Scientist: The target is a DUF2949 domain-containing protein from Cyanophyceae, possibly just one domain of it, and the binder is a nanobody, numbered sequentially along its chain.

Target: MTTSQGQEIMEFNLQVTELGRFLQEELTISPAEISLVMQKQEELKAPIPMLLWQYGLVSRSRLDHLFDWLESQN

Starting nanobody: QVQLVESGGGLVQAGGSLRLSCAASGFTFGDYVTHWYRQAPGKEREWVAAIMTSGEGAHYADSVKGRFTISRDNAKNTVYLQMNSLKPEDTAVYYCNVFEQIGRGQTESYWGQGTQVTVSS

Predicted complex (target, then binder):
Amino acid sequence: MTTSQGQEIMEFNLQVTELGRFLQEELTISPAEISLVMQKQEELKAPIPMLLWQYGLVSRSRLDHLFDWLESQN
Amino acid sequence: QVQLVESGGGLVQAGGSLRLSCAASGFTFGDYVTHWYRQAPGKEREWVAAIMTSGEGAHYADSVKGRFTISRDNAKNTVYLQMNSLKPEDTAVYYCNVFEQIGRGQTESYWGQGTQVTVSS
Repeated sequence: MTTSQGQEIMEFNLQVTELGRFLQEELTISPAEISLVMQKQEELKAPIPMLLWQYGLVSRSRLDHLFDWLESQN
Repeated sequence: QVQLVESGGGLVQAGGSLRLSCAASGFTFGDYVTHWYRQAPGKEREWVAAIMTSGEGAHYADSVKGRFTISRDNAKNTVYLQMNSLKPEDTAVYYCNVFEQIGRGQTESYWGQGTQVTVSS
């Protein structure tokens, strides 16, 4: 499957991961908006936090927090 | 109306350096992000780096961290990509791309024409 396990896992994992839960629960980002960002990430390959800001889904101040949060989860 | 012009590409030996420029014109003040992308023949486009115009926060792909530096001169409306310790795998057409946030779920996007970087061994 070329939407291979890696591709499916990335899209699925974002929505059910700690990041995805944070986006939905704390930042009130809808599943549809997450799907938009995942589609654009596949197309543009840019970091998820930058895409979130580009589409107006997170504030400028939260952008740096998100990058810090991602570093702490890895 | 934003227009983007890349420059600074060329042929350089491995280990060398180049500085790319992305000069914007017709730009209105606001929050936006400038990206550098690159694409080698027959390969998928690869994201390289990004910087915000009104702030800070440079971010890089793992393949270029420590070698490339993105920066901005707000007075000239120009974003730079300083590329050091160049390798043959850095050979590509480099594009600058600007995304301007205009609302929730809405953006304006602009692309430059690209500048060729060729790194010989």

What does the site look like?

Colleague: It is mostly helical, with adjoining loops. Target Met50, Trp53, Gln54 and Tyr55 are central, with charged residues such as Glu33, Lys40 and Arg60 around them. Every structure and binding outcome here is predicted rather than measured.

Scientist: We begin with His35Arg and Gly105Ser. Binder His35 hydrogen-bonds to target Gln54, and Gly105 to target Tyr55, backbone to backbone. I claim this variant binds better than its parent. Agree?

Colleague: Disagree; it is predicted to bind far worse, and no reliable pose emerges. Arginine may be too long there, or serine may disturb a loop shape that needs glycine.

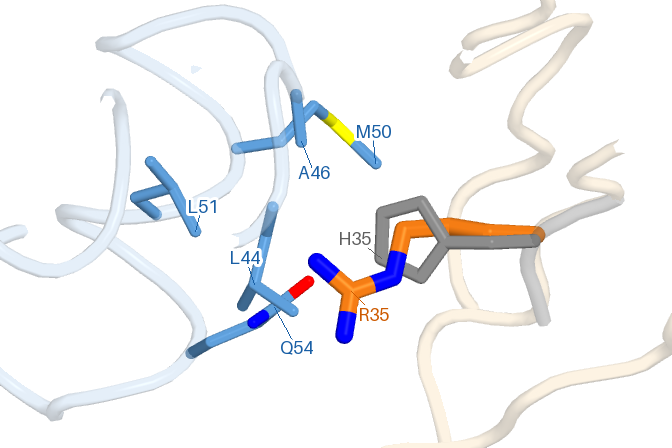
His35Arg on the parent's pose near target Met50 and Gln54, with the old side chain gray, the new one orange and target residues blue. Only one of the repeated predictions is pictured each time, with dashes for its possible hydrogen bonds; some don't hold up in repeat predictions, and the text doesn't count them.

Scientist: Next are Ala50Thr and Ser54Leu. Binder Ala50 grazes target Met50, and Ser54 hydrogen-bonds to target Arg60. Is affinity gained or lost?

Colleague: Lost, in the prediction. Thr50 packs against target Met50, but Leu54 finds no stable partner, and binder Met52 leaves target Arg60. Losing a polar partner for that arginine may be the cost.

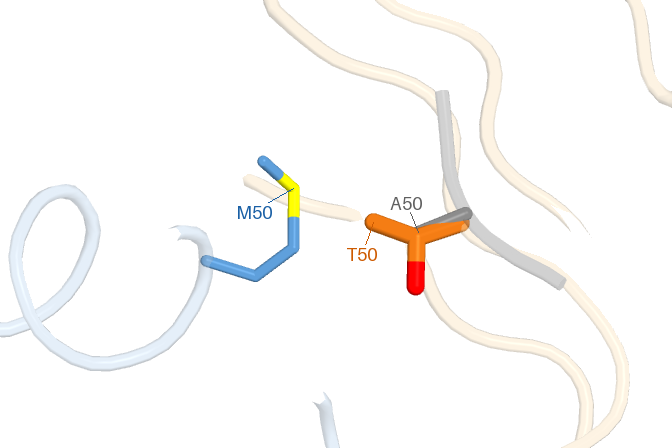
Ala50Thr beside target Met50.

Scientist: Rate Phe99Ala with Ser109Glu as positive, negative or null. Binder Phe99 rests against target Leu44 and Gln54, while Ser109 has no lasting contact.

Colleague: Positive, by prediction, so this becomes the parent. Ala99 still touches target Gln54, and Glu109 forms a salt bridge with target Lys40. Binder Trp111 reaches target Leu44 and Thr107 bonds to the backbone of target Gln54, though framework bonds to the target backbone disappear. Less bulk may let the loop settle while the charge anchors it.

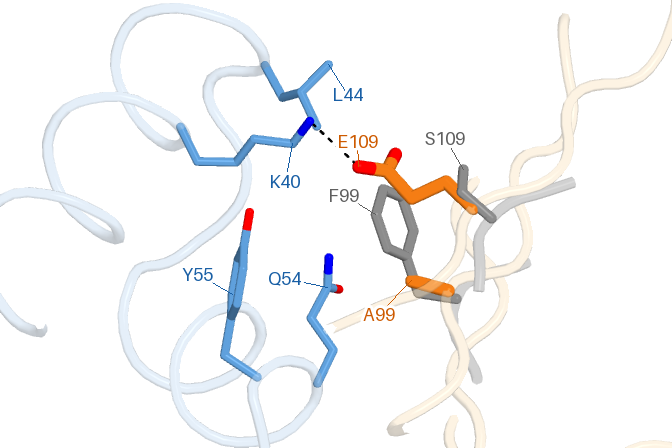
Phe99Ala and Ser109Glu with target Lys40, Leu44, Gln54 and Tyr55.

Scientist: What should Tyr32Ala and Gly103Ala do? Binder Tyr32 only brushes target Trp53, and Gly103 target Tyr55 and Gly56.

Colleague: They are expected to have no real effect, so the parent stays. Both alanines remain marginal, suggesting neither position carries much of the interface.

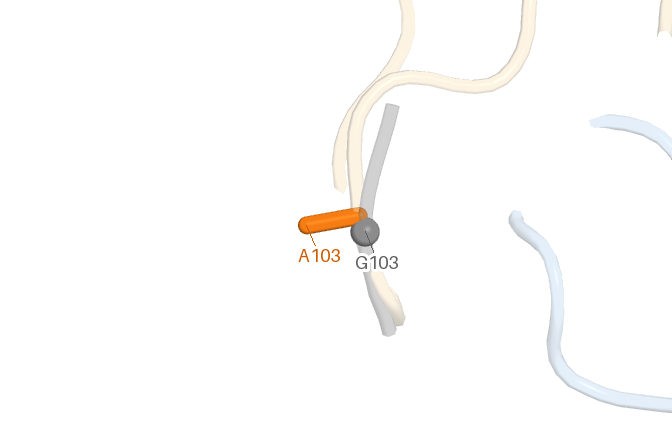
Gly103Ala, with no target residue near enough to draw.

Scientist: Now Val33Ile and Arg104Tyr. Binder Val33 contacts target Met50, Trp53 and Gln54. Arg104 forms a salt bridge with target Glu33, bonds to the backbone of Thr28 and lies against Leu57. Would you agree this binds better?

Colleague: No, it is predicted to be about equal. Ile33 keeps target Met50 and Trp53. Tyr104 hydrogen-bonds to target Glu33 and still covers Leu57, which may substitute for the arginine. Binder Glu109 loses its salt bridge without evident cost.

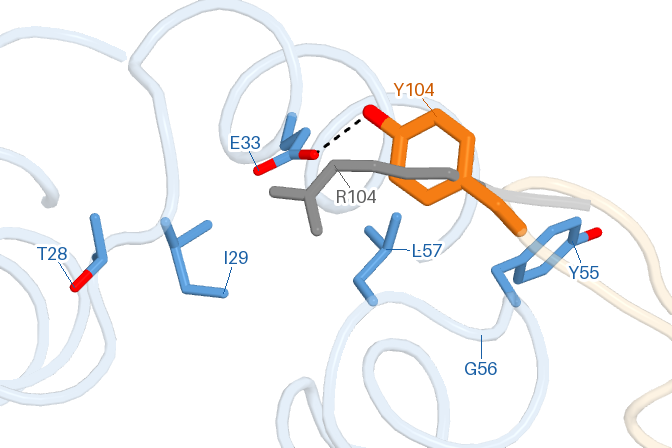
Arg104Tyr near target Thr28, Glu33 and Leu57.

Scientist: Take Gln101Val, Arg104His and Gln106Asn. Binder Gln101 bonds to the backbone of target Trp53 and packs against Trp53, Gln54 and Gly56. Arg104 holds target Glu33, and Gln106 skims Gln54 and Tyr55. Gain or loss?

Colleague: A large predicted loss, with no dependable pose. Shortening several CDR3 side chains together may leave the loop unsupported, but I can't single one out.

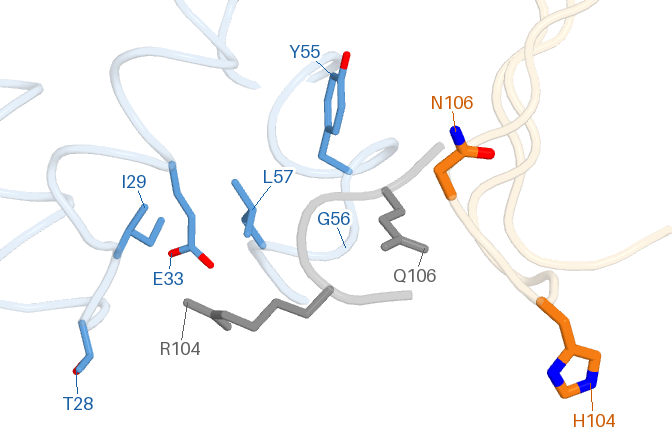
Arg104His and Gln106Asn on the parent's pose, near target Glu33, Tyr55 and Leu57.

Scientist: How do you rate Asp31Tyr, His59Trp and Arg104Phe? Binder Asp31 touches target Trp53, His59 touches target Met50 and Phe67, and Arg104 spans target Thr28, Glu33 and Leu57.

Colleague: Strongly negative, the prediction says. Tyr31 and Trp59 keep the same partners, but Phe104 disengages, and binder Gly105 and Glu109 lose their polar contacts. Phenylalanine lacks the hydroxyl that tyrosine offered target Glu33, which may contribute.

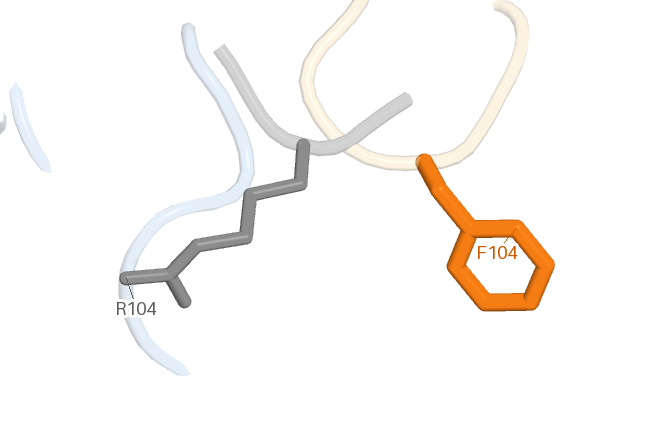
Arg104Phe, with the old binder laid onto the new pose and no target residue close enough to draw.

Scientist: What is the expected effect of Ala99Tyr with Gln101Asn? Binder Ala99 sits against target Gln54, and Gln101 against target Trp53, Gln54 and Gly56.

Colleague: Binding is expected to fall sharply, and no credible pose is found. Tyrosine restores bulk where the parent has shed it, and asparagine may be too short to replace glutamine.

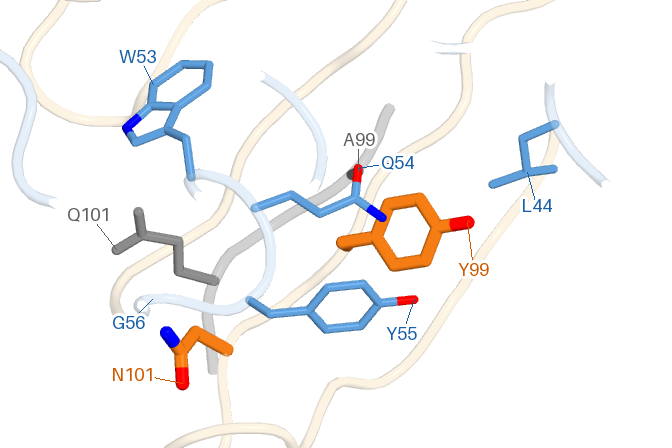
Gln101Asn and Ala99Tyr with target Leu44, Trp53, Gln54 and Gly56.

Scientist: Suppose I claim that Tyr32Phe with Arg104Gly binds better. Binder Tyr32 is at the fringe of target Trp53, while Arg104 pairs with target Glu33.

Colleague: I disagree; predicted binding is worse. Phe32 stays peripheral, Gly104 has no steady partner, and binder Gln101 slips off target Gln54 and Gly56. The missing arginine side chain is the likelier cause.

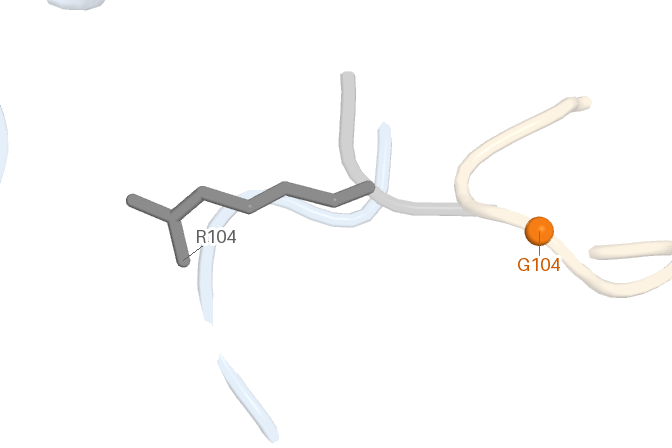
Arg104Gly, with the old binder placed on the new pose and no target residue within drawing range.

Scientist: Consider Met52Ser, Gln101Ile and Thr107Ala. Binder Met52 packs against target Met50, Trp53 and Leu63. Gln101 bonds to the backbone of target Trp53, and Thr107 to that of Gln54 while touching Tyr55. Does affinity rise or fall?

Colleague: It is predicted to fall. Ser52 makes no stable contact, Ile101 keeps only target Gln54, and Ala107 only target Tyr55. Hydrophobic cover and backbone hydrogen bonds go with nothing replacing them, which probably adds up.

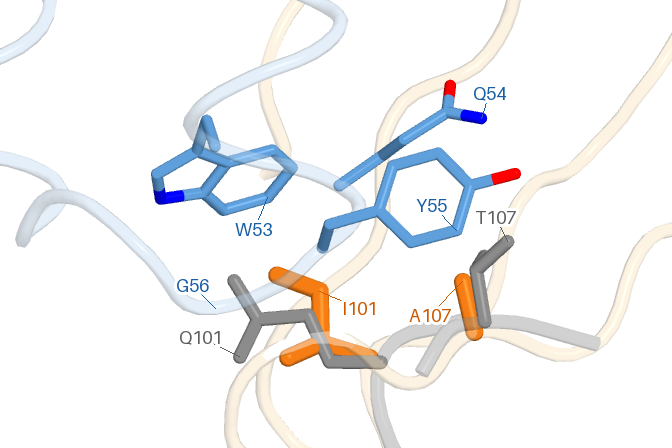
Gln101Ile and Thr107Ala beside target Trp53, Gln54 and Tyr55.

Scientist: Positive, negative or null for Arg104Lys with Thr107Ser? Binder Arg104 engages target Thr28, Glu33 and Leu57, and Thr107 engages target Gln54 and Tyr55.

Colleague: Most likely null, as computed. Ser107 preserves the bond to the backbone of target Gln54. Lys104 keeps only target Leu57, so the salt bridge to Glu33 seems dispensable when a long side chain still packs there.

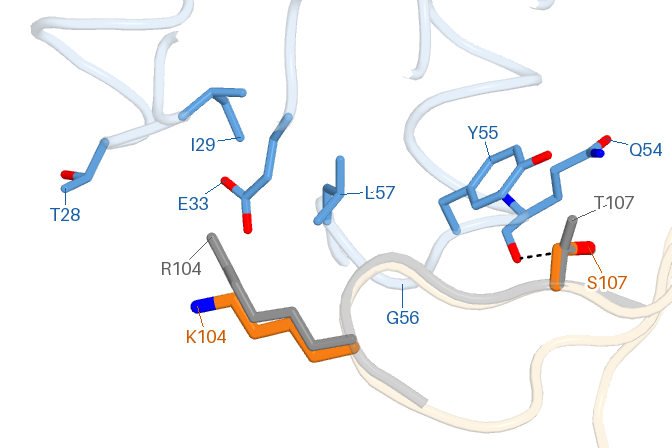
Arg104Lys and Thr107Ser with target Glu33, Gln54, Tyr55 and Leu57.

Scientist: What do you expect from Met52Ser with Gln101Arg? Binder Met52 covers target Met50, Trp53 and Leu63, and Gln101 lies along target Trp53, Gln54 and Gly56.

Colleague: Much weaker predicted binding. Ser52 touches only target Met50. Arg101 contacts target Trp53, Tyr55 and Gly56 and bonds to the backbone of Val58, but binder His59, Thr107 and Trp111 all lose contacts. Accommodating the arginine may shift the whole binder.

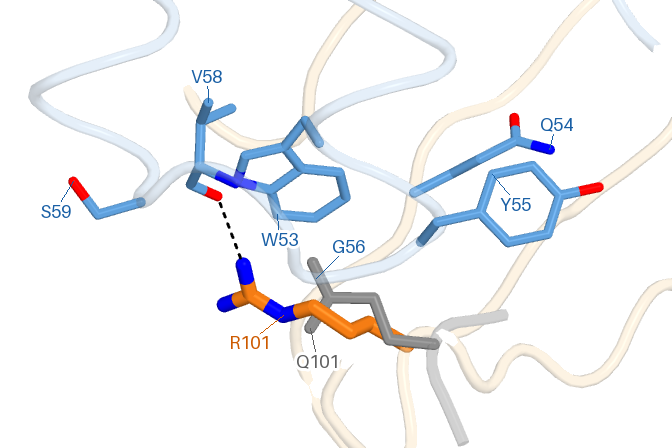
Gln101Arg near target Trp53, Tyr55, Gly56 and Val58.

Scientist: Here are Asp31Asn, Tyr32Phe and Val33Ala. Binder Asp31 and, faintly, Tyr32 touch target Trp53, while Val33 also reaches target Met50 and Gln54. A better binder, agree or disagree?

Colleague: Disagree; the prediction is about equal. Asn31 and Ala33 stay on target Trp53, Phe32 remains marginal, and binder Ala50 picks up target Met50. This stretch of CDR1 appears tolerant.

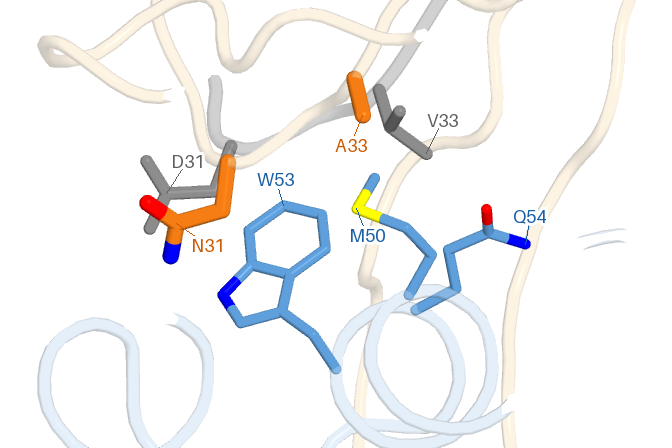
Val33Ala and Asp31Asn with target Met50, Trp53 and Gln54.

Scientist: Do Gly103Ala and Arg104Ser gain or lose affinity? Binder Gly103 grazes target Tyr55 and Gly56, and Arg104 reaches target Thr28, Glu33 and Leu57.

Colleague: They lose it, in the model. Ala103 has no steady contact, Ser104 merely brushes target Gly56, and binder Glu109 and Trp111 lose their partners. Since Gly103Ala is tolerated in an earlier round, the short serine is the likelier cause.

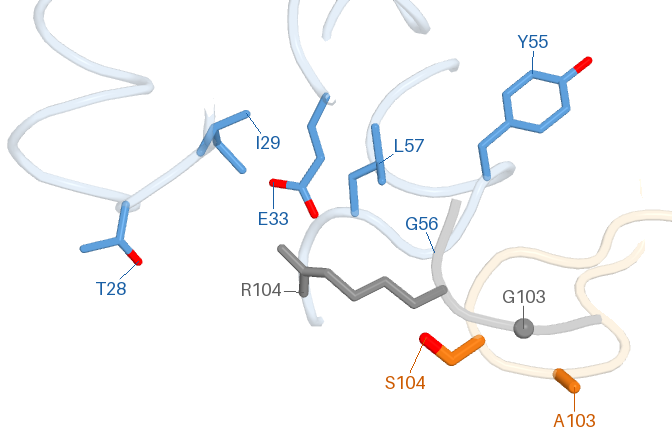
Arg104Ser and Gly103Ala near target Glu33, Gly56 and Leu57.

Scientist: Rate Tyr32Val with Gln106Phe. Binder Tyr32 hardly meets target Trp53, and Gln106 hardly meets target Gln54 and Tyr55.

Colleague: Null is the prediction. The replacements graze the same residues, and an added aromatic ring probably offers little unless it gets buried.

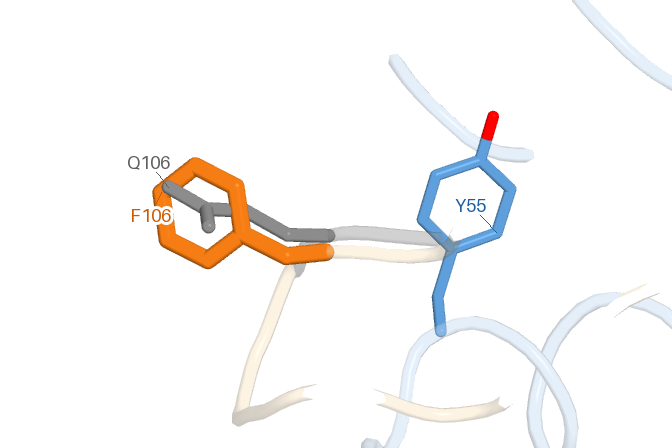
Gln106Phe beside target Tyr55.

Scientist: What effect should Ser54Thr and Arg104Ile have? In this parent, binder Ser54 only brushes target Arg60, and Arg104 holds target Thr28, Glu33 and Leu57.

Colleague: They are expected to diminish binding. Thr54 hydrogen-bonds to target Arg60, but Ile104 just skims target Tyr55, and binder Glu109 and Trp111 let go of target Lys40 and Leu44. Branched isoleucine seems to lack the necessary reach.

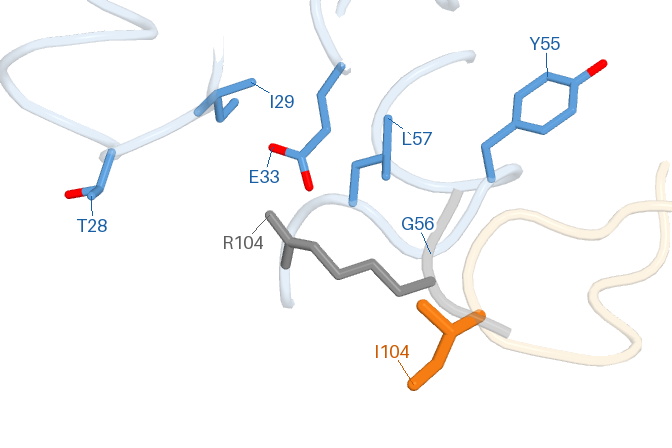
Arg104Ile with target Glu33, Tyr55 and Leu57.

Scientist: Then Ala99Val with Glu109Gln. Binder Ala99 touches target Gln54, and Glu109 pairs with target Lys40. My claim is better binding. Do you agree?

Colleague: No, it is predicted to be far worse. Val99 still touches target Gln54, but neutral Gln109 loses the salt bridge, and binder Arg104, Thr107 and Trp111 shed contacts. Both changes work against the parent's earlier gain, so crowding and lost charge remain inseparable.

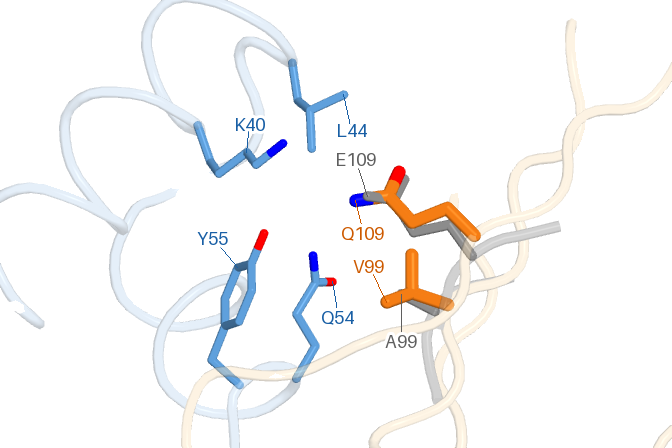
Glu109Gln and Ala99Val with target Lys40, Leu44, Gln54 and Tyr55.

Scientist: Gain or loss for Phe29Ser with Ser54Asp? Binder Phe29 has no stable target contact, and Ser54 is just within reach of target Arg60.

Colleague: A predicted gain, making this the new parent. Asp54 forms a salt bridge with target Arg60, while Ser29 stays out of contact. Charge pairing is the plausible reason, though an indirect effect of Ser29 is possible.

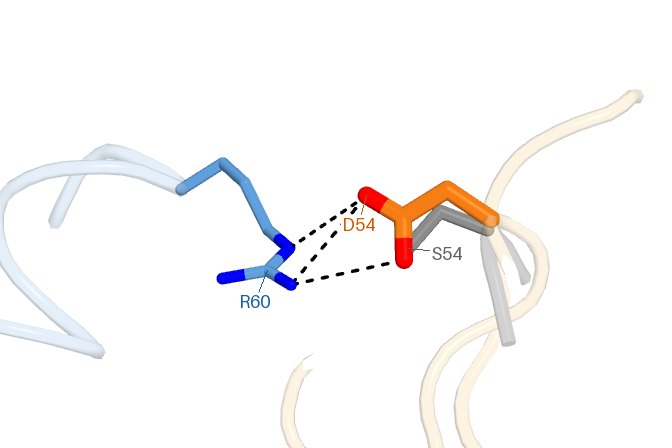
Ser54Asp beside target Arg60.

Scientist: Rate Met52Ser, Gly57Tyr and Gln101Ile. Binder Met52 now packs against target Met50, Trp53, Arg60 and Leu63. Gly57 grazes target Met50 and Arg60, and Gln101 contacts target Trp53, including its backbone, plus Gln54 and Gly56.

Colleague: Positive, by prediction, and it is carried forward. Tyr57 packs against target Trp53, Arg60 and Leu63 and hydrogen-bonds to Asp64. Ser52 touches target Trp53 and bonds to Arg60, while Ile101 rests on target Trp53 and Gln54. Met52Ser and Gln101Ile also appear in a round predicted to be worse, so tyrosine may fill the space methionine vacates. However, this design also retains Thr107 and has Ser29 and Asp54.

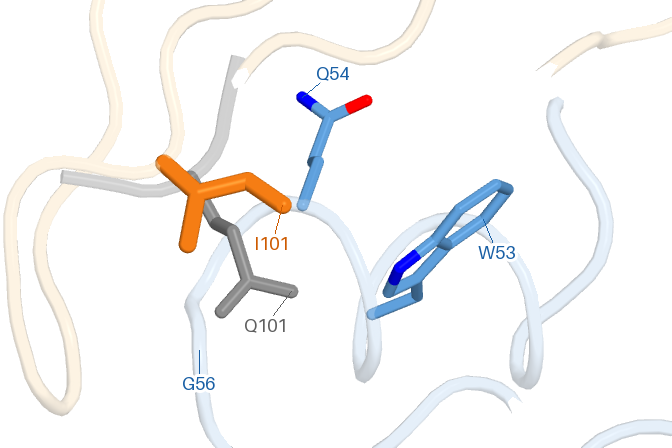
Gln101Ile with target Trp53, Gln54 and Gly56.

Scientist: Which design is best overall?

Colleague: That last one, carrying Phe29Ser, Met52Ser, Ser54Asp, Gly57Tyr, Phe99Ala, Gln101Ile and Ser109Glu. It is predicted to bind far better than the start, with moderate confidence in the interface.

Final nanobody: QVQLVESGGGLVQAGGSLRLSCAASGFTSGDYVTHWYRQAPGKEREWVAAISTDGEYAHYADSVKGRFTISRDNAKNTVYLQMNSLKPEDTAVYYCNVAEIIGRGQTEEYWGQGTQVTVSS

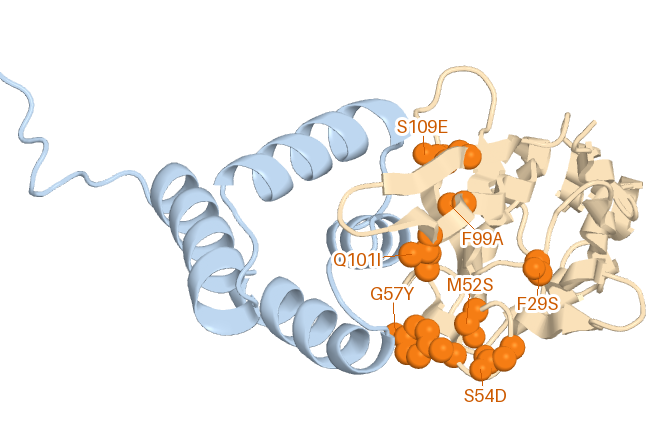
The final complex, with the target pale blue, the binder pale orange and side chains that differ from the start as orange spheres.

Scientist: So what does this target want from a binder?

Colleague: The predictions favor covering target Trp53, Arg60 and Leu63, here with binder Tyr57 beside a small Ser52. They favor acidic residues at binder 54 and 109, facing target Arg60 and Lys40. Around target Gln54, they favor histidine at binder 35, alanine at 99, glutamine or, in the final setting, isoleucine at 101, and a small hydroxyl side chain at 107. Binder Gly105 bonds to the backbone of target Tyr55, and 104 needs reach to target Leu57 with a polar tip, as arginine, lysine and tyrosine provide.

Binder 32, 103 and 106 seem to matter little. The predictions disfavor extra bulk at binder 35 or 99, arginine at 101, short or purely hydrophobic side chains at 104, and removing Met52 with nothing to fill its place. Most changes come in groups, so these preferences are inferences.